# A nanobody against a Sinorhizobium DUF6973 protein

How does a binder grip a surface where hydrophobic side chains sit among carboxylates? Covering the former is favorable, but taking water from the latter is costly unless they gain new partners. This site on a DUF6973 domain-containing protein from Sinorhizobium poses that problem across helices and neighboring loops.

Target sequence: MSEYLRNQIVQKMLGEPKQSPARMPPARQAADTQPSSGSGPLGAAEVDAANALGAAYYQYPGYFKKGQGGLAGYQREKLAAEFGWSPAGMGKYEAALRAGPLNGLAAWGDSRTASAVAPELNVPECAPGNGYARANKRPHNDCRDAFRHAYWSALMAQRDEEDAAMLGDAYERSSKGPYAEVYMDLYNNRVGRRIGSANKDASGEQIFDLVADELEKRRLITSPFQALKR

Starting nanobody: QVQLQESGGGLVQPGGSLRLSCAASGSTSSLLLMGWYRQPPGKQREWVATIRSNDKAHYADSVKGRFAISRDNAKNTVYLQMNDLKPEDTAVYYCNALTRRGRSWGQGTQVTVSS

Computed backbone of the complex, before any changes:
């Protein structure tokens, strides 16, 4: 397979634009070196994961029919042995493959987008006192994490709401978190899916604004304590 | 990626006004938010104002009512109108853009408020 074709498939799968942005020097100011690698093309691990999804889909097409129950134990063991997938992650790989390898990889790209955006979100609802950026803190069970789940789910649901639900559920089941945390995530995923499925032609910017509006209207669960009261 | 270029800083007396500009170039169709941060001398960088692609704006409490953020989509430029400036507003002001891949920063412009 030519490197040009592989690169186009991978970029499409992760939702990155075509080679429109030139390689730009990062802005340099009081913050350290801006991470040019954080905004660059796919890393080797992402390429390897994409190739593994494609190989599994090709070699075992009967394993991933939609509408069937999950994989049998021996099927999971075969995939784990052949592709080096962990038992903890198997549900995520299975869900990606049932969506189809291109849609599964697009969902991973959506996850990367949501994870890059949510920590940098500075809106009043996420920042008591309105005046800070919290460097190095990744969102967990808070306002920004609520946004991350809803935004990810909305982007996936623009393509297919059933796939978005299947993928979101697989991620939450694999986390083994406490009930309140799982409930919070599933609730926010559902809000996001409704937004995405209702706005299939909206740009990523418009989806961002719609999810941010739900946050401002207090229609997302922004802590596990809120989940316990519901 | 997005490249950001600030301008409009300078020296001003207390009570005065300045207008900062930030021109964005590159892949500007992926912009989710633009905004301003500042770093006062000897202090950590702090958020000032944000504007979304739908023109909804948010401000830090310390600048509410004195600063106004706006944008010109045709020029991909964001402005920060700073009125009733105080010595506490002295800082390097940085433009910031949030894209789907994370943040990009400008190089900064110095604002000094002193008599």
């Amino acid at each position: 397979m030519s490197e040009y074709l592989r690169n186009q498939i991978v970029q499409k799968m992760l939702g990155e634009p075509k080679q429109s942005p030139a390689r730009m020097p990062p802005a340099r100011q009081a913050a350290d070196t801006q991470p040019s690698s954080g905004s660059g093309p796919l890393g080797a691990a992402e390429v390897d994961a994409a190739n593994a999804l494609g190989a599994a889909y090709y070699q075992y097409p009967g394993y991933f029919k939609k509408g069937q129950g999950g994989l049998a134990g021996y099927q999971r063991e075969k995939l784990a042995a052949e592709f080096g997938w962990s038992p903890a992650g198997m549900g995520k790989y299975e869900a990606a493959l049932r969506a189809g390898p291109l849609n599964g990889l697009a969902a991973w790209g959506d996850s990367r987008t949501a994870s890059a955006v949510a920590p940098e979100l500075n809106v009043p609802e996420c920042a008591p006192g309105n005046g800070y950026a919290r460097a190095n803190k990744r969102p967990h069970n808070d306002c920004r994490d609520a946004f991350r789940h809803a935004y990810w789910s909305a982007l996936m649901a623009q393509r297919d709401e059933e796939d978005a639900a299947m993928l979101g559920d697989a991620y939450e089941r694999s986390s083994k978190g406490p009930y309140a945390e799982v409930y919070m995530d599933l609730y926010n995923n559902r809000v996001g899916r409704r937004i995405g499925s209702a706005n299939k032609d909206a740009s990523g910017e418009q989806i961002f604004d719609l999810v941010a509006d739900e946050l401002e209207k207090r229609r997302l669960i922004t802590s596990p304590f809120q989940a316990l009261k519901r | 990626q997005v490249q950001l270029q600030e301008s409009g800083g300078g020296l001003v007396q207390p009570g005065g006004s300045l207008r900062l500009s930030c021109a964005a170039s590159g892949s500007t169709s992926s912009l989710l938010l633009m905004g301003w941060y500042r770093q006062p001398p000897g202090k950590q960088r702090e958020w000032v104002a944000t504007i979304r692609s739908n023109d909804k704006a948010h401000y830090a409490d310390s600048v509410k009512g004195r600063f106004a953020i706006s944008r010109d989509n045709a020029k991909n430029t964001v402005y920060l109108q700073m009125n009733d400036l105080k010595p506490e507003d002295t800082a390097v002001y940085y433009c910031n853009a949030l894209t789907r891949r994370g943040r990009s920063w400008g190089q900064g412009t110095q604002v000094t408020v002193s008599s």

All structures and changes in binding here come from computation, with no measurement to confirm them. Numbering is sequential along each chain and follows no antibody scheme. Each mutant is compared with the incumbent, the best design so far.

## CDR1 and CDR3 at the helix face

Problem: What do Ser29Val and Leu33Thr in CDR1 do together with Arg101Pro in CDR3?

Solution: The mutant ranks far lower, with no reliable binding pose. In the incumbent, Leu33 rests on target Phe208, Arg101 lies against target Ser39, and Ser29 only grazes target Glu205. Threonine shortens the reach toward Phe208 and proline constrains the loop, so either might be responsible.

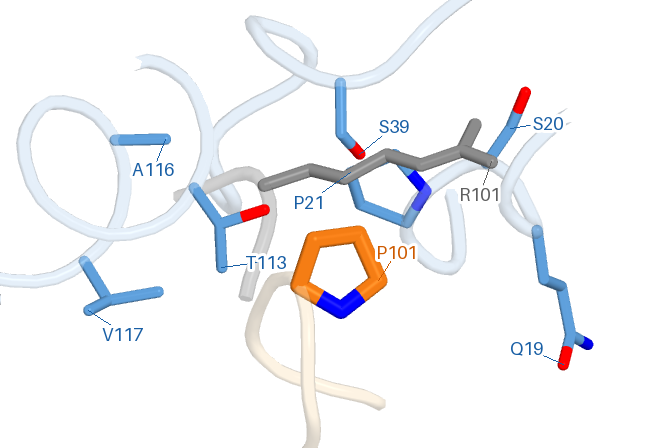
Arg101Pro near target Ser39, Thr113 and Ala116, with the old side chain gray, the new one orange and target residues blue. Dashes in these pictures mark polar contacts in a single prediction; only those that persist from model to model count as bonds in the text.

## CDR2 and the acidic helix

Problem: How does Leu31Val in CDR1 fare with Arg52Tyr in CDR2?

Solution: Predicted affinity falls sharply. Leu31 hardly reaches target Glu205, whereas Arg52 forms salt bridges with target Asp209, Asp213 and Glu216. Tyrosine can donate a hydrogen bond but cannot balance those charges, which plausibly explains why no convincing pose emerges.

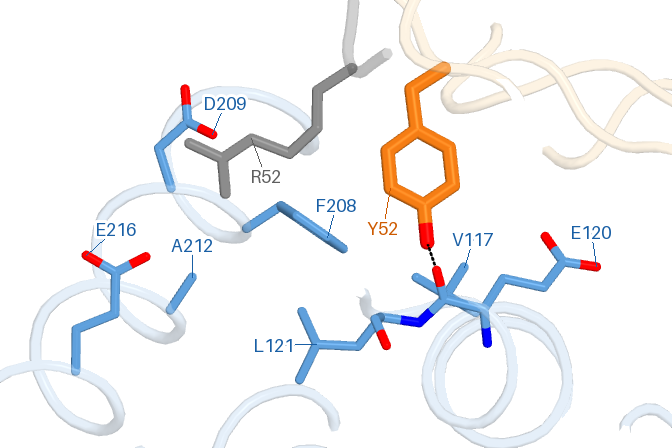
Arg52Tyr with target Phe208, Asp209 and Glu216.

Problem: What follows from Ser27Asn in CDR1 with Arg52Asn and Lys56Ala in CDR2?

Solution: This mutant is far inferior by the score and finds no dependable pose. Ser27 has no lasting target contact, but Lys56 pairs with target Asp213 and Glu216. Removing it along with Arg52 presumably leaves the acidic helix without countercharge.

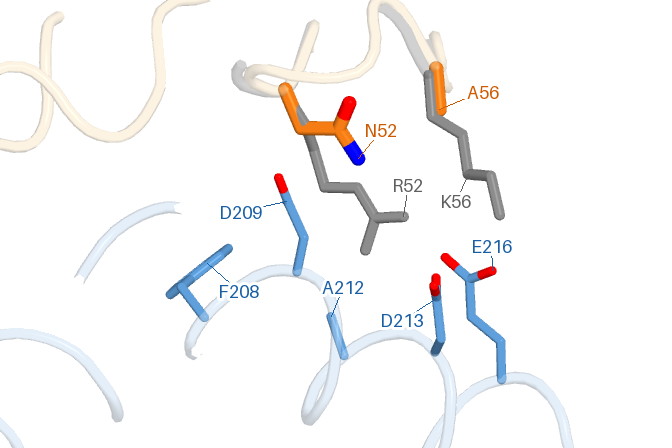
Arg52Asn and Lys56Ala overlaid on the incumbent's pose, by target Asp209, Asp213 and Glu216.

Problem: And if Arg52Tyr is paired with Asn54Val?

Solution: The pair is expected to hurt badly, and the placement is again uncertain. Asn54 lies against target Asp209, where valine offers no polar group. Both tyrosine mutants fail with different companion edits, which points toward the loss of Arg52.

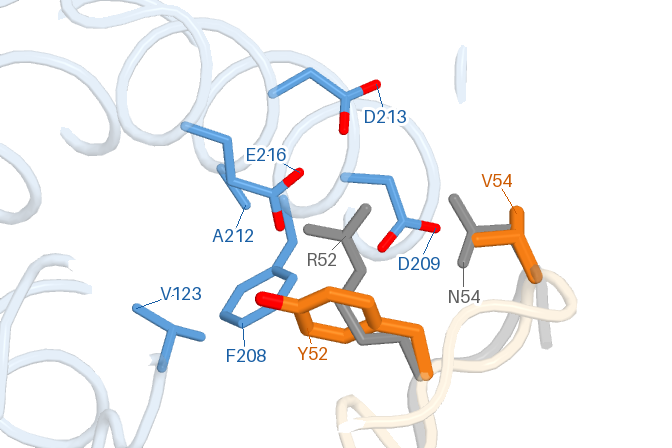
Arg52Tyr and Asn54Val overlaid on the incumbent's pose, near target Asp209, Asp213 and Glu216.

## The loops around Glu120, Phe208 and Asp209

Problem: What is the effect of Asn54Asp in CDR2 with Arg103Gly in CDR3?

Solution: The mutant ranks much lower and has no trustworthy pose. Aspartate brings negative charge toward target Asp209, while glycine removes Arg103's packing and salt bridge with target Glu120. Both look electrostatically costly, but this mutant cannot separate their effects.

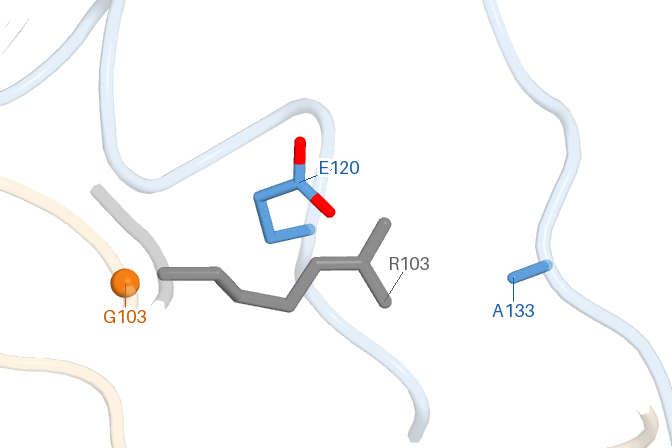
Arg103Gly overlaid on the incumbent's pose, with target Glu120 and Ala133.

Problem: What about Leu33Gln in CDR1 with Ser53Gly and Asn54Asp in CDR2?

Solution: Predicted affinity rises, and all three edits pass into the new incumbent. Gln33 still rests on target Phe208 and adds a hydrogen bond to the backbone of target Asn122, as suits a long side chain with a polar tip. Binder Thr50 now contacts Asn122, and binder Leu98 reaches Phe208.

These gains apparently outweigh two costs: Gly53 gives up serine's hydrogen bond to target Asp209, and Asp54 sits near the like charges of target Asp209 and Asp213. No single edit can claim the credit.

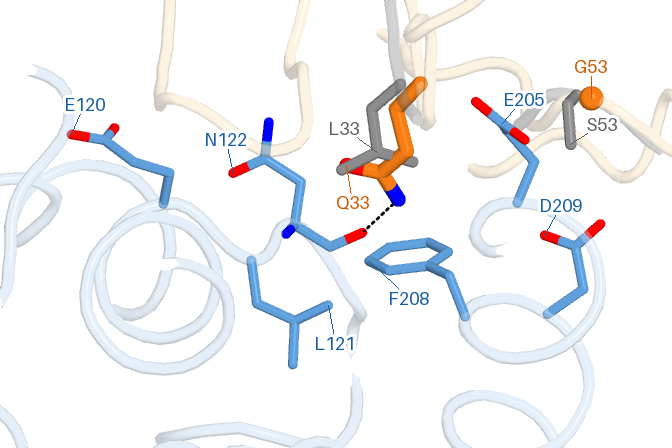
Leu33Gln and Ser53Gly with target Asn122, Phe208 and Asp209.

Problem: How does the interface respond to Gly53Ile in CDR2 with Leu98Phe and Arg101Trp in CDR3?

Solution: The result is greatly inferior by the score, with no settled pose. Gly53 just brushes target Asp209, and Leu98 fits against target Val117, Glu120 and Phe208. Arg101 now hydrogen-bonds to the backbone of target Ser39 and Gly40. The bulkier replacements may crowd these places, and tryptophan is unlikely to reproduce arginine's bonds.

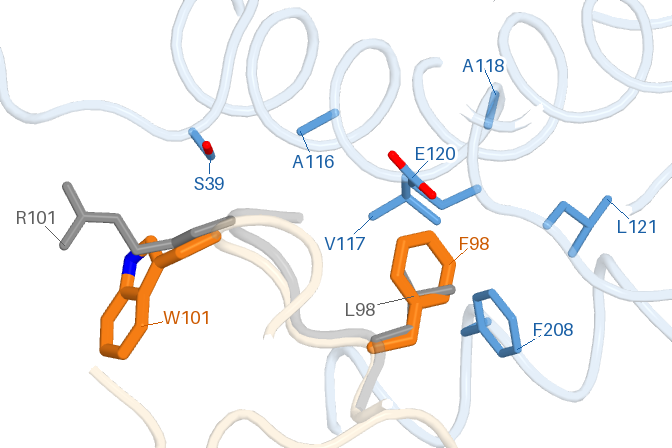
Arg101Trp and Leu98Phe overlaid on the incumbent's pose, near target Ser39, Val117, Glu120 and Phe208.

Problem: What comes of Ser29Ile in CDR1 with Arg52Gln and Asp54Phe in CDR2?

Solution: Predicted affinity falls steeply, and no pose is credible. Ser29 has no persistent contact in this incumbent, while Arg52 bridges target Asp209 and Asp213. Phenylalanine would remove the like charge at position 54, but any relief seems too small to pay for a neutral residue at 52 and a ring beside carboxylates.

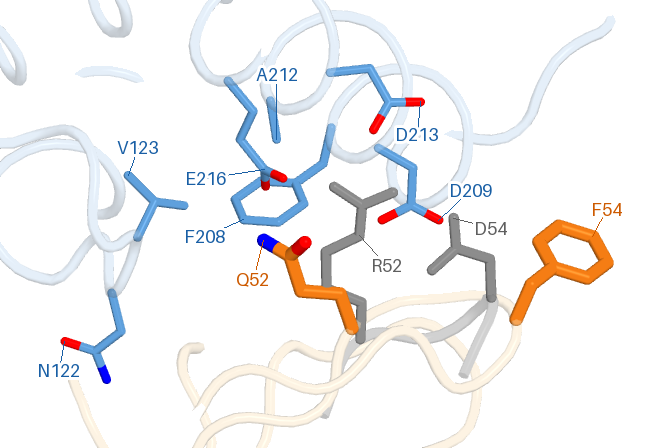
Arg52Gln and Asp54Phe overlaid on the incumbent's pose, by target Asp209 and Asp213.

## The CDR3 tip and the CDR2 flank

Problem: What does Gly102Ala do alone in CDR3?

Solution: The mutant ranks about level, and the incumbent stays. Glycine grazes target Ala116, and alanine grazes target Ser37 instead. Binder Thr50 loses its contact with target Asn122, as does binder Leu98 with target Phe208, which suggests that neither contact is decisive.

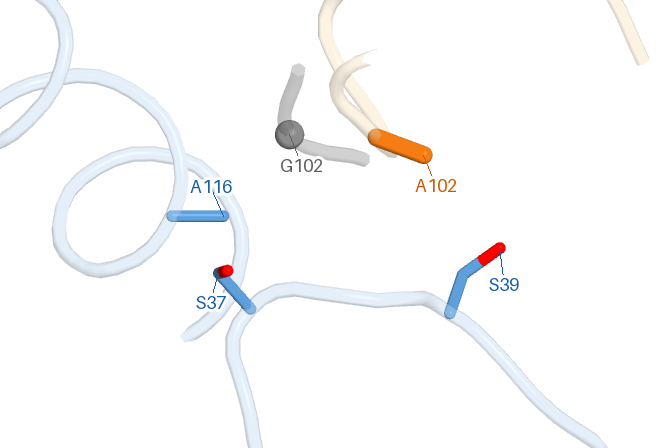
Gly102Ala near target Ser37, Ser39 and Ala116.

Problem: How does His58Asp in CDR2 combine with Arg101Lys in CDR3?

Solution: Together they are expected to hurt severely, leaving the pose unresolved. His58 lies on target Pro124 and hydrogen-bonds to target Glu216, which aspartate would tend to repel. Lysine keeps the charge at 101 but lacks the branched guanidinium group, so the bonds to the target's Ser39 and Gly40 backbone may suffer too.

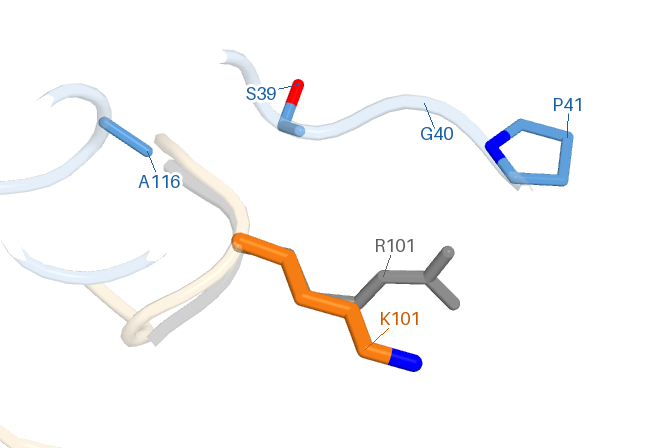
Arg101Lys overlaid on the incumbent's pose, with target Ser39 and Gly40.

Problem: Where does Ser30His in CDR1 lead with Arg52Phe and His58Ile in CDR2?

Solution: It leads to a far lower rank and no reliable pose. Ser30 has no stable target partner. The other edits replace Arg52's salt bridges and His58's hydrogen bond with hydrocarbon, probably a poor match for the target's carboxylates.

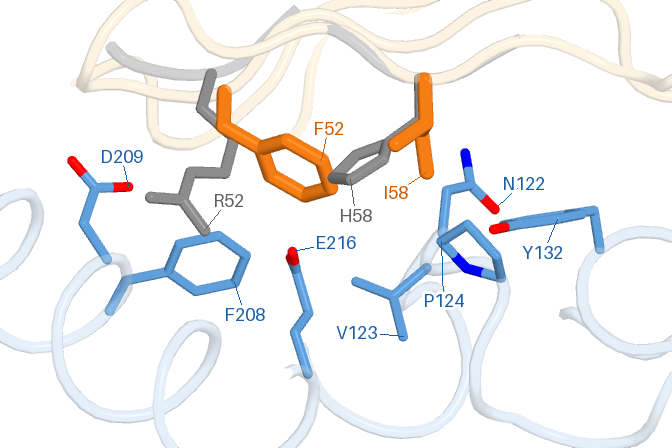
Arg52Phe and His58Ile overlaid on the incumbent's pose, near target Pro124, Asp209 and Glu216.

Problem: What happens with Arg52Pro, Asp54Gly and Lys56Leu, all in CDR2?

Solution: The mutant is much inferior by the score and cannot be placed with confidence. The like charge near target Asp209 goes, but so do the salt bridges from Arg52 and Lys56. Proline and glycine may also reshape the loop.

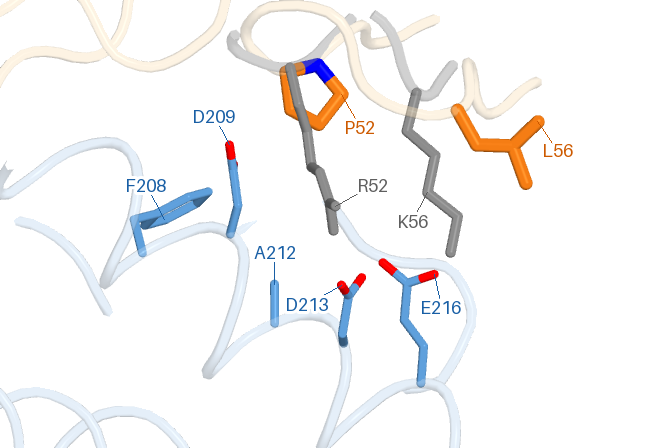
Arg52Pro and Lys56Leu overlaid on the incumbent's pose, by target Asp209, Asp213 and Glu216.

## The edges of CDR1 and CDR3

Problem: What do Thr28Ile and Met34Val do in CDR1?

Solution: The mutant ranks higher, and both edits are carried forward. Neither position holds a steady target contact before or after, so contacts do not explain the gain. An effect on loop shape is possible.

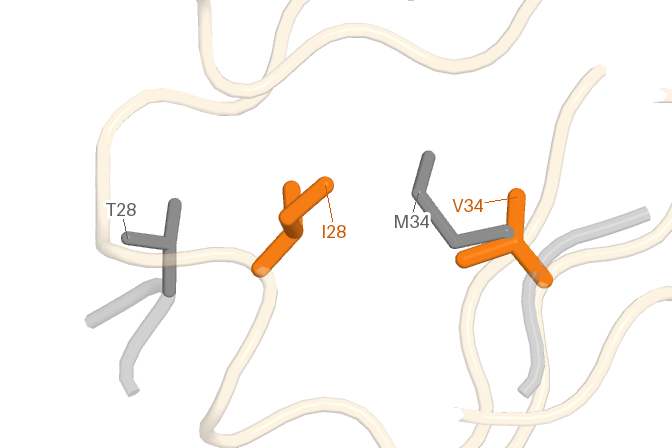
Thr28Ile and Met34Val, with no target residue near enough to draw.

Problem: What does Arg103Gly do alone on this incumbent?

Solution: It is expected to help, and the edit is kept. Arg103 packs against target Glu120, forms a salt bridge with it and hydrogen-bonds to its backbone, whereas glycine scarcely touches it. Binder Arg100 gains contact with target Gly204, while binder Leu98 leaves target Phe208. A more flexible CDR3 may settle differently, though the contacts alone do not account for the gain.

Arg103Gly with Asn54Asp fared very poorly on the starting design, yet this incumbent carries both. Their effect seems to depend on the surrounding sequence.

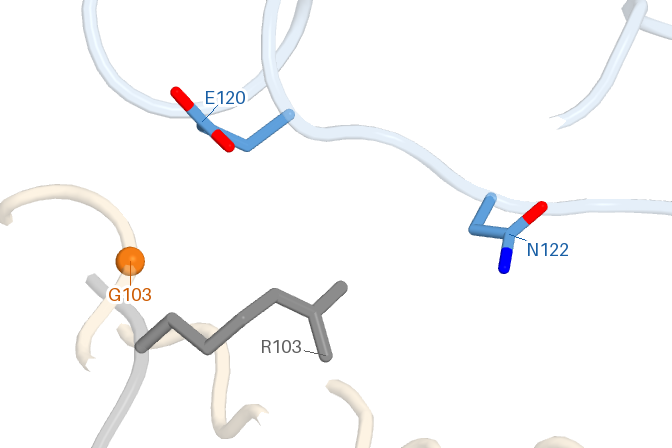
Arg103Gly with target Glu120 and Asn122.

## The whole interface

The best design carries Thr28Ile, Leu33Gln, Met34Val, Ser53Gly, Asn54Asp and Arg103Gly. It ranks far above the start, and its interface is predicted with moderate confidence.

Final nanobody: QVQLQESGGGLVQPGGSLRLSCAASGSISSLLQVGWYRQPPGKQREWVATIRGDDKAHYADSVKGRFAISRDNAKNTVYLQMNDLKPEDTAVYYCNALTRRGGSWGQGTQVTVSS

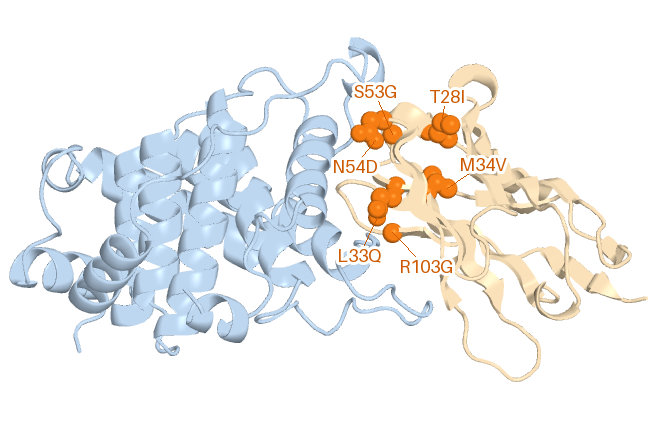
The final complex, with the target pale blue, the binder pale orange and side chains that differ from the start as orange spheres.

What does this target want? The predictions favor positive side chains at binder positions 52 and 56, facing target Asp209, Asp213 and Glu216. Every mutant lacking Arg52 ranks far lower, although each also carries other edits. They favor glutamine at 33, within a combination of edits, lying on target Phe208 and bonding to the backbone of target Asn122, and glycine at 103 in the final background.

Other modelled contacts are worth preserving, though none is tested alone. Binder Leu32 and Leu98 cover target Val117, with Leu32 also on Phe208. Framework Tyr37 and Trp47 meet target Asn122, His58 rests on target Pro124, and Arg100 pairs with target Glu205. At the rim, binder Ser29 and the Leu31 backbone hydrogen-bond to target Asp32 and Arg28, respectively.

The predictions argue against stripping positive charge from CDR2 and, more tentatively, against replacing His58 or Arg101 or adding bulk at 53 and 98. Charge counting alone is a poor guide, since the best design tolerates Asp54 beside target Asp209 and gives up a salt bridge to target Glu120.